# A nanobody against a cyanobacterial DUF4351 protein

The target is a DUF4351 domain-containing protein from Cyanophyceae, possibly one domain of a longer chain. The binder is a 125-residue nanobody.

Target sequence: MEESWVYQDILQKGEQKGKRREALELILRMLKRRFGNIPARIEQQLPNLGLTQLEDLAEELLDFSQIDDLVKYMANIS

Starting nanobody: EVQLVESGGGLVQPGGSLRLSCAASGFLVDYNVMSWVRQAPGKGLEWIGRINVSGRTNYNPSLKSLVTISRDNSKNTLYLQMNSLRAEDTATYYCAKSKTSSSRYPGDLGLLDYWGQGTTVTVSS

Predicted structure:
Amino acid sequence: MEESWVYQDILQKGEQKGKRREALELILRMLKRRFGNIPARIEQQLPNLGLTQLEDLAEELLDFSQIDDLVKYMANIS
Amino acid sequence: EVQLVESGGGLVQPGGSLRLSCAASGFLVDYNVMSWVRQAPGKGLEWIGRINVSGRTNYNPSLKSLVTISRDNSKNTLYLQMNSLRAEDTATYYCAKSKTSSSRYPGDLGLLDYWGQGTTVTVSS
Repeated sequence: MEESWVYQDILQKGEQKGKRREALELILRMLKRRFGNIPARIEQQLPNLGLTQLEDLAEELLDFSQIDDLVKYMANIS
Repeated sequence: EVQLVESGGGLVQPGGSLRLSCAASGFLVDYNVMSWVRQAPGKGLEWIGRINVSGRTNYNPSLKSLVTISRDNSKNTLYLQMNSLRAEDTATYYCAKSKTSSSRYPGDLGLLDYWGQGTTVTVSS
């Protein structure tokens, strides 16, 4: 019984980490394809975002028209 | 020091229009999610709408046809345009700054960390 819920907890945590990593990789590709080089400070910040923050960024990205929009967004993300 | 100063309130006739201004200092309006909120006499706070960092706006569905939020980044100023005003629009109007760039939960007043003093709009014959 305890081993069963521990196993389910491990799977759920592993799934969430996997979703975060995939979201990060996709967002990085989208940003680079759309804007080219990303400022190093921003590229260093992005891996520190949680899944929810990455999902929010993915939606906001649809409204970005220039790299400065990303810079401004990341200034107050937390 | 963060400050928000609303202006442009006053007496207006039903059916009239009014543009409110919110002059910001201590931060840049285009680096922040900014909202307008109002409070009618004896009522609770009502979220009007917001403008996010990229300039996209979202509005309270019940007010969407009556209001437009804009900003002038060179003047560091936020605006609320109101049209076809009715007596029920009588309220104190506040601008506010969100503590995060996230647009999740746009009507969540708990995310607003700095508020102006408000400007009063009275719609009366």

Numbering runs sequentially along each chain and follows no antibody scheme. Every structure and outcome described here is computed rather than measured.

## The site

The site is largely helical. One stretch of the target is acidic, displaying E55, D56, E60 and D63. Beyond a loop carrying F64 lies a more varied stretch with D69, K72, Y73, A75 and N76, followed by I77 in another loop. The nanobody's CDR1 meets this second stretch, while CDR2 and CDR3 each touch both.

Each trial is compared with the parent sequence, the best design up to that point.

## Trial 1: D30→S + S54→L

D30 in CDR1 forms a salt bridge with target K72, and S54 in CDR2 rests against target D63. D30→S + S54→L is predicted to leave the nanobody a much weaker binder. No reliable pose emerges. The missing charge, the bulk of leucine or both could be responsible.

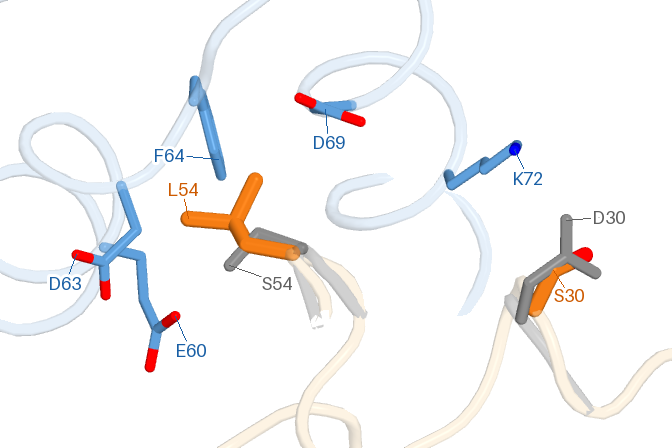
D30→S + S54→L is laid onto the parent's pose near target D63 and K72, with old side chains gray, new ones orange and target residues blue. These views use one predicted model apiece and draw its polar contacts as dashes; the text follows the consensus of the predictions, so the two can differ.

## Trial 2: D30→Q

The binder's acidic partner for target K72 becomes a longer, neutral amide. In the modelled complex, D30→Q binds far less favorably than the parent sequence, and its placement is uncertain. Glutamine can form hydrogen bonds but no salt bridge, which suggests that the charge matters.

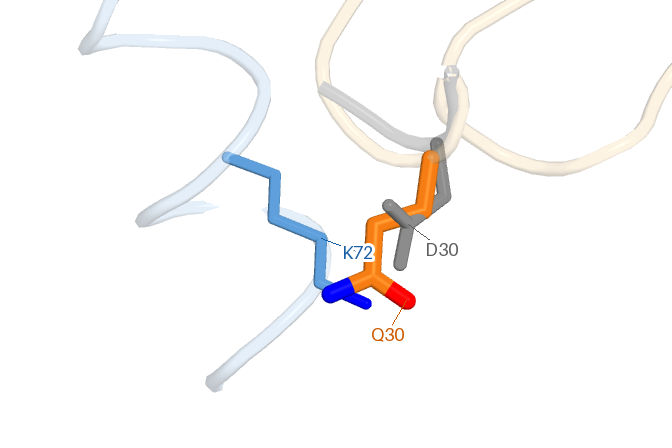
D30→Q is laid onto the parent's pose beside target K72.

## Trial 3: Y31→D

Y31 in CDR1 lies against target K72 and A75 and makes a backbone hydrogen bond with target N76. The predicted binding outlook for Y31→D is strongly negative, with no well-defined complex. A short carboxylate probably cannot replace the broad packing surface of the ring.

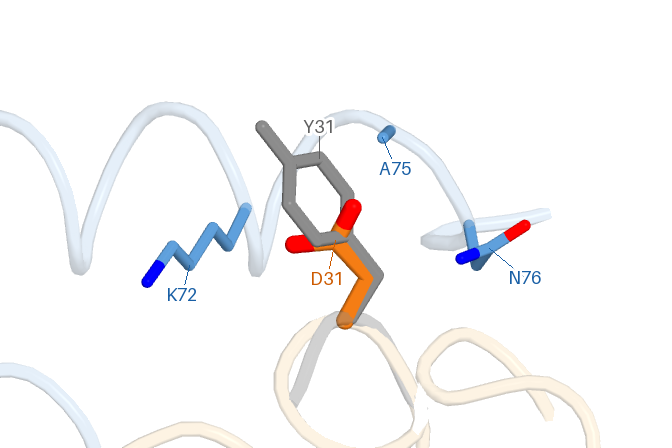
Y31→D is superimposed on the parent's pose with target K72, A75 and N76.

## Trial 4: S103→T

S103 in CDR3 hydrogen-bonds to target E60, and threonine adds a methyl group beside the hydroxyl. The variant's predicted affinity is about the same, and the parent sequence is retained. T103 keeps the bond, so the methyl appears tolerated without adding anything useful.

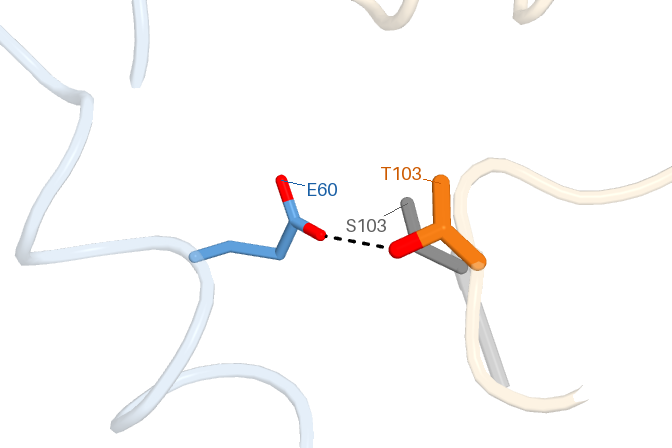
S103→T is shown with target E60.

## Trial 5: S54→N + R104→K

Binder S54 touches target D63, while R104 in CDR3 forms salt bridges with target E55 and D56. S54→N + R104→K is expected to weaken binding greatly, and no dependable pose is found. Lysine keeps the charge but lacks arginine's flat, many-donor guanidinium group, and asparagine may crowd position 54. The two effects cannot be separated.

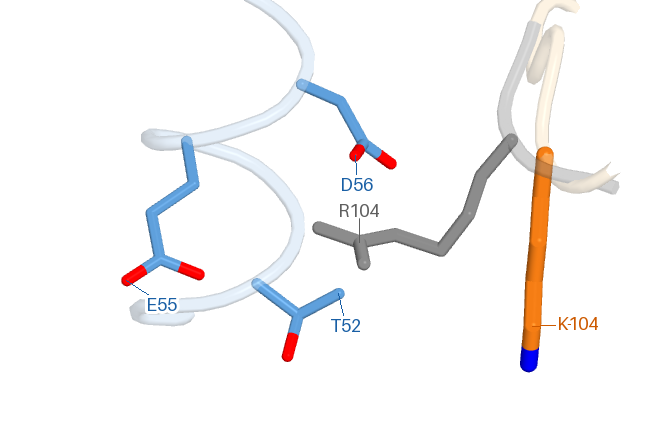
R104→K is laid onto the parent's pose near target T52, E55 and D56.

## Trial 6: S54→D

The binder serine next to target D63 becomes an aspartate. In the prediction, S54→D binds far less favorably than the parent sequence and has no settled position. A carboxylate here would probably be repelled by the target's nearby acids, and would be costly to strip of water.

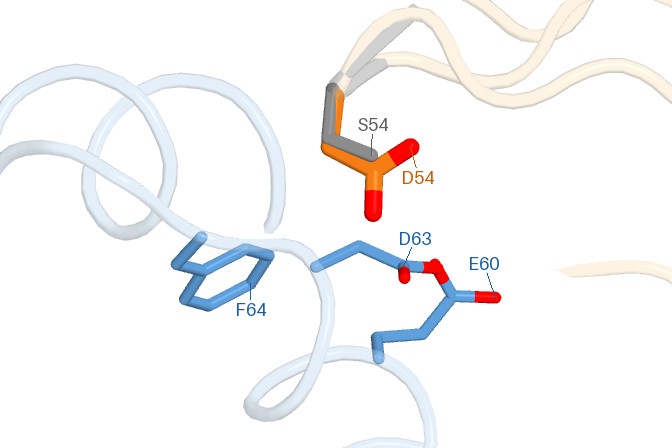
S54→D is superimposed on the parent's pose with target E60, D63 and F64.

## Trial 7: S54→R + S102→N

Binder S54 contacts target D63, and S102 in CDR3 hydrogen-bonds to target D56. The computed outlook for S54→R + S102→N is strongly negative, and the binding geometry is unresolved. Although arginine complements the local charge, both replacements are larger than serine, and either may lack room.

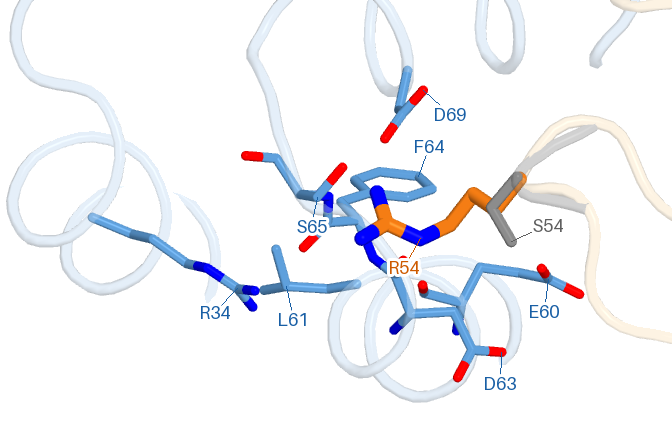
S54→R is laid onto the parent's pose among target residues including E60, D63, F64 and D69.

## Trial 8: N32→D + T100→H

N32 in CDR1 hydrogen-bonds to target N76, while T100 in CDR3 only grazes target N76 and I77. With N32→D + T100→H, predicted affinity falls sharply and no trustworthy pose remains. Aspartate gives up the amide's hydrogen-bond donor and histidine adds bulk, so either could disturb the fit around target N76.

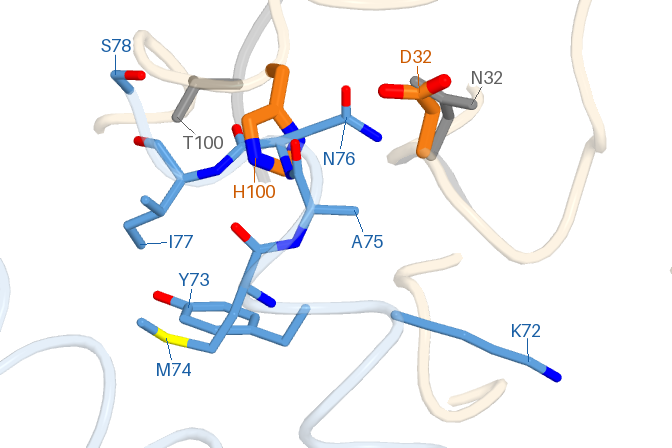
N32→D + T100→H is superimposed on the parent's pose along target K72 to S78.

## Trial 9: V53→Y + T100→L

V53 in CDR2 packs against target K72, and binder T100 lies at the fringe of target N76 and I77. V53→Y + T100→L makes a much weaker predicted binder with no clear docking position. The ring may be too large for valine's place, though a cost from leucine cannot be excluded.

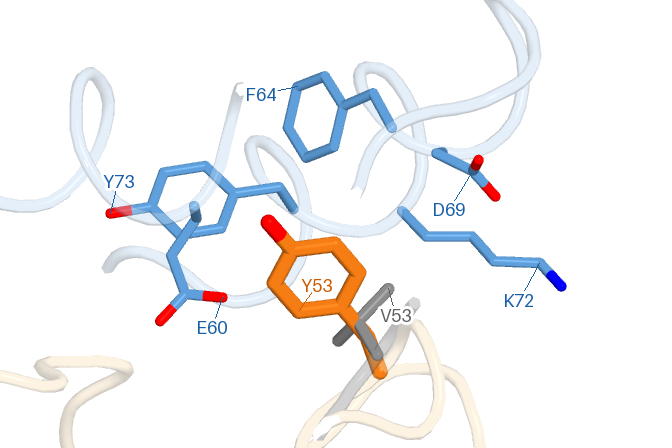
V53→Y is shown with target E60, F64, D69, K72 and Y73.

## Trial 10: R104→N

The binder arginine that pairs with target E55 and D56 becomes a short, neutral amide. The R104→N variant is modelled to bind far less favorably than the parent sequence and cannot be placed reliably. It probably lacks both the charge and the reach to engage these acids.

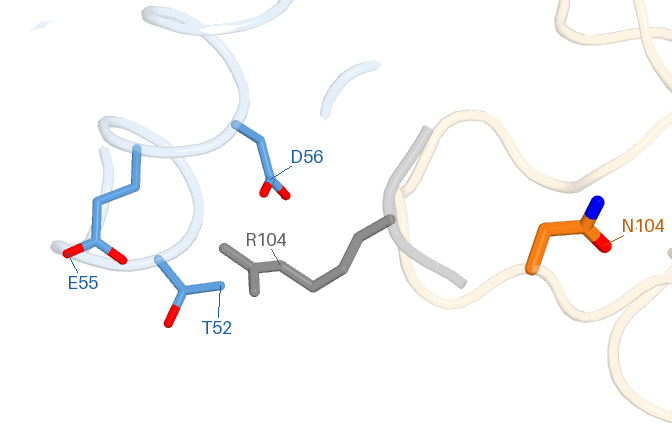
R104→N is laid onto the parent's pose beside target T52, E55 and D56.

## Trial 11: S54→A

Binder S54, against target D63, loses its hydroxyl. The predicted binding outlook for S54→A is positive, and the variant becomes the parent sequence.

A54 packs against target F64 and D69 as well as D63. The gain comes even though binder N52 loses a hydrogen bond to target E60, and binder R104 its packing against target D56. A small nonpolar group probably settles here without the cost of burying a hydroxyl. That reading also fits the poor predictions for variants carrying leucine, asparagine, aspartate or arginine, all of them larger.

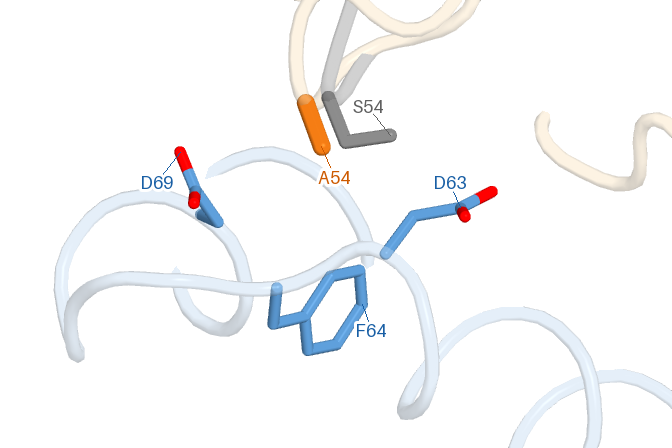
S54→A is shown with target D63, F64 and D69.

## Trial 12: Y31→F + N32→L

Binder Y31 still lies against target K72 and A75, while binder N32 now only brushes target N76. With Y31→F + N32→L, predicted affinity decreases.

F31 keeps tyrosine's contacts, L32 packs against target N76, and binder R104 regains its packing on target D56. The contacts therefore do not explain the decline.

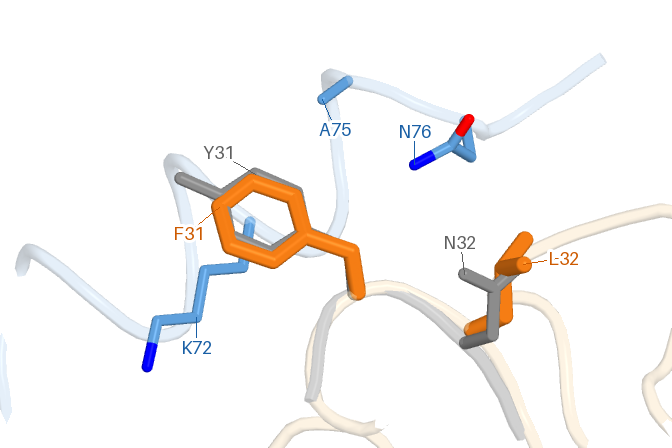
Y31→F + N32→L is shown with target K72, A75 and N76.

## Trial 13: V53→R

The binder valine against target K72 becomes long and positively charged. V53→R is predicted to leave a far weaker binder, with no convincing pose. Repulsion from the lysine is plausible, but excess size would account for both this result and the earlier variant with tyrosine here.

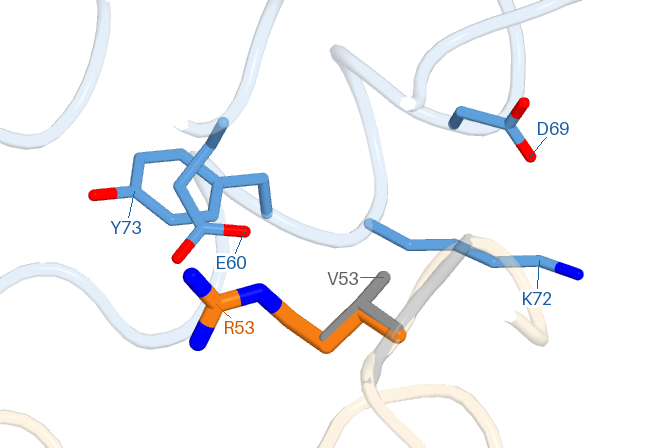
V53→R is superimposed on the parent's pose with target E60, D69, K72 and Y73.

## Trial 14: Y31→L + R56→K

Binder Y31 covers target K72 and A75, and R56 in CDR2 lies against target D63 in a salt bridge. In the model, Y31→L + R56→K binds much less favorably than the parent sequence, and its orientation is uncertain. Hydrophobic character and charge both survive, so the flat shape of the ring, the guanidinium or both may matter.

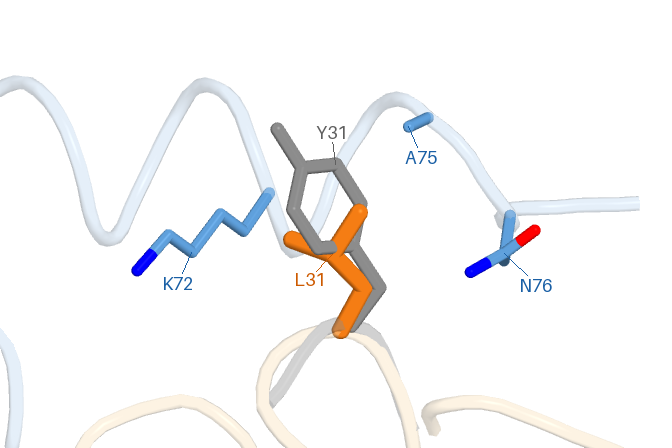
Y31→L is laid onto the parent's pose near target K72, A75 and N76.

## Trial 15: S101→F + S103→T

In CDR3, S101 touches target Y73, and S103 holds target E60 through backbone and side-chain hydrogen bonds. The computed outlook for S101→F + S103→T is strongly negative, with no reliable complex. Crowding by phenylalanine is the likelier cause, since S103→T alone is about neutral, albeit in an earlier parent sequence.

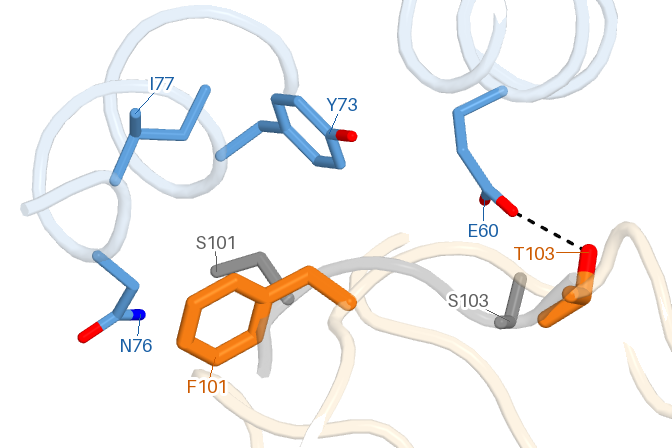
S101→F + S103→T is shown with target E60, Y73, N76 and I77.

## Trial 16: S101→P + P106→I

Binder S101 rests against target Y73, while P106, further along CDR3, has no consistent contact with the target. With S101→P + P106→I, predicted affinity increases greatly, and both mutations join S54→A in the parent sequence.

P101 packs against target Y73, N76 and I77, whereas I106 still makes no lasting contact. Binder N52 recovers its hydrogen bond to target E60, and binder R104 its packing against target D56. Proline may supply a compact nonpolar surface while holding the backbone in a suitable shape. Removing the proline at 106 could also reshape the loop, so the gain belongs to the pair.

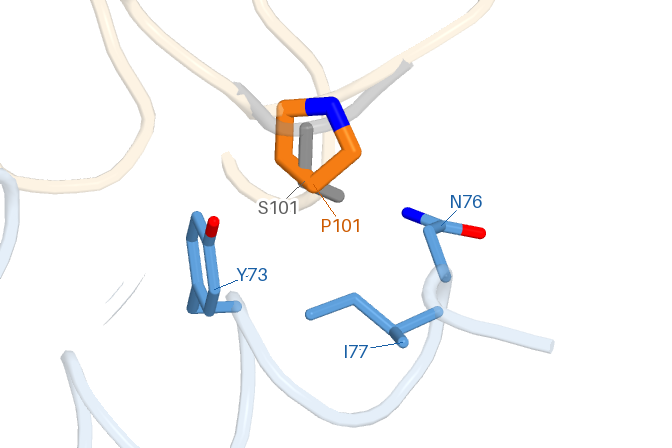
S101→P is shown with target Y73, N76 and I77.

## Trial 17: S102→Y

Binder S102 sits against target D56 and hydrogen-bonds to it. S102→Y is predicted to make the nanobody a much weaker binder.

Y102 packs against target D56, Y73 and I77, but the hydrogen bond is gone. Binder V53 shifts from target K72 to Y73, binder N52 loses its bond to target E60, and binder R104 loses its salt bridge with target E55. The ring seems to win its own contacts by displacing the surrounding interface.

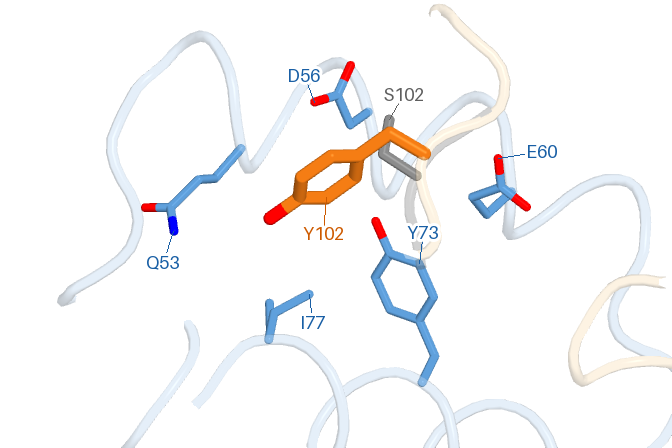
S102→Y is shown with target Q53, D56, E60, Y73 and I77.

## Trial 18: Y31→R + R56→Y

The binder's tyrosine against target K72 and A75 trades identities with its arginine paired with target D63. This variant is computed to bind far less favorably than the parent sequence and has no well-defined pose. A positive charge beside the target lysine, loss of the salt bridge, or both could explain the drop.

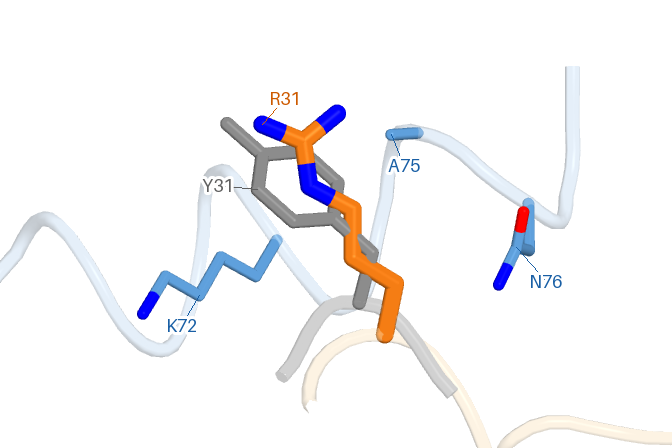
Y31→R is shown with target K72, A75 and N76.

## Trial 19: S102→R + R104→I

Binder S102 hydrogen-bonds to target D56, while binder R104 lies against target T52 and pairs with target E55 and D56. The predicted outlook for S102→R + R104→I is strongly negative.

R102 forms salt bridges with target D56, E59 and E60, but I104 only skims target E59 and E60, and binder N52 loses its bond to the latter. New salt bridges apparently do not make up for the original arrangement, although the mutations' separate effects are unknown.

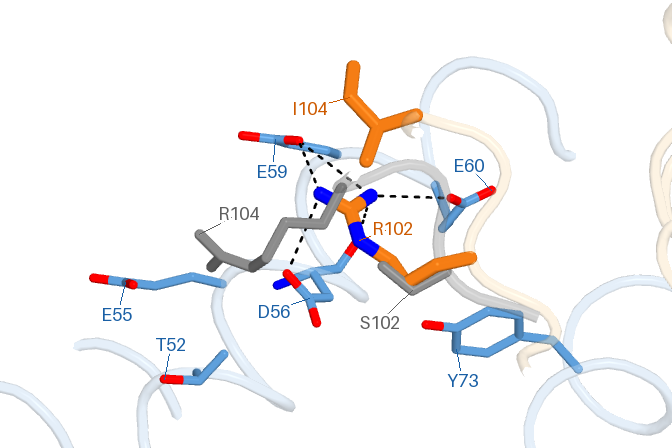
S102→R + R104→I is shown with target residues including E55, D56, E59 and E60.

## The best design: S54→A + S101→P + P106→I

The best design is that of trial 16. It is predicted to bind far better than the starting nanobody, with moderate confidence in the modelled interface.

Final nanobody: EVQLVESGGGLVQPGGSLRLSCAASGFLVDYNVMSWVRQAPGKGLEWIGRINVAGRTNYNPSLKSLVTISRDNSKNTLYLQMNSLRAEDTATYYCAKSKTPSSRYIGDLGLLDYWGQGTTVTVSS

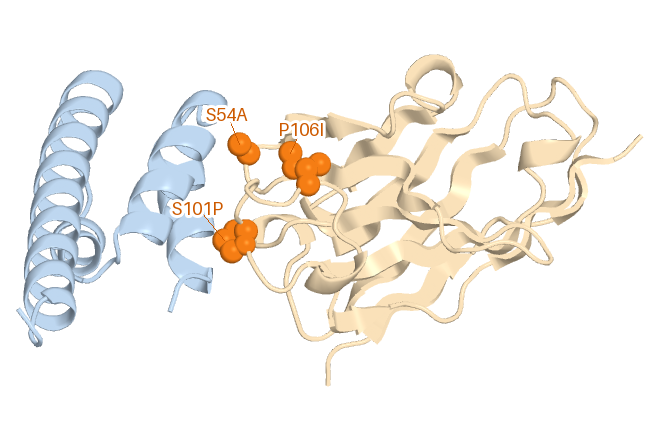
The whole final complex is shown with the target pale blue, the binder pale orange and the side chains that differ from the start as orange spheres.

## What this target wants from a binder

Along the target's acidic stretch, the predictions favor well-placed arginines and small hydrogen-bond donors. Binder R104 pairs with target E55 and D56, and binder R56 with target D63. Binder S102 bonds to target D56, and binder N52 and S103 to target E60, with N52 also reaching target D63. Threonine appears acceptable at binder position 103, at least in the starting design.

Around target K72, they favor an acid at binder position 30, tyrosine at 31 and the compact valine at 53. The predicted gains come with small nonpolar side chains: alanine at 54 against target D63, F64 and D69, and proline at 101 against target Y73, N76 and I77, the latter tested only alongside isoleucine at 106.

The predictions disfavor neutralizing binder D30 or R104, an acid at 31 or 54, and bulky side chains at 53 and 102, and probably at 54 and 101. Added contacts or positive charge offer little predicted benefit when they disrupt the existing fit.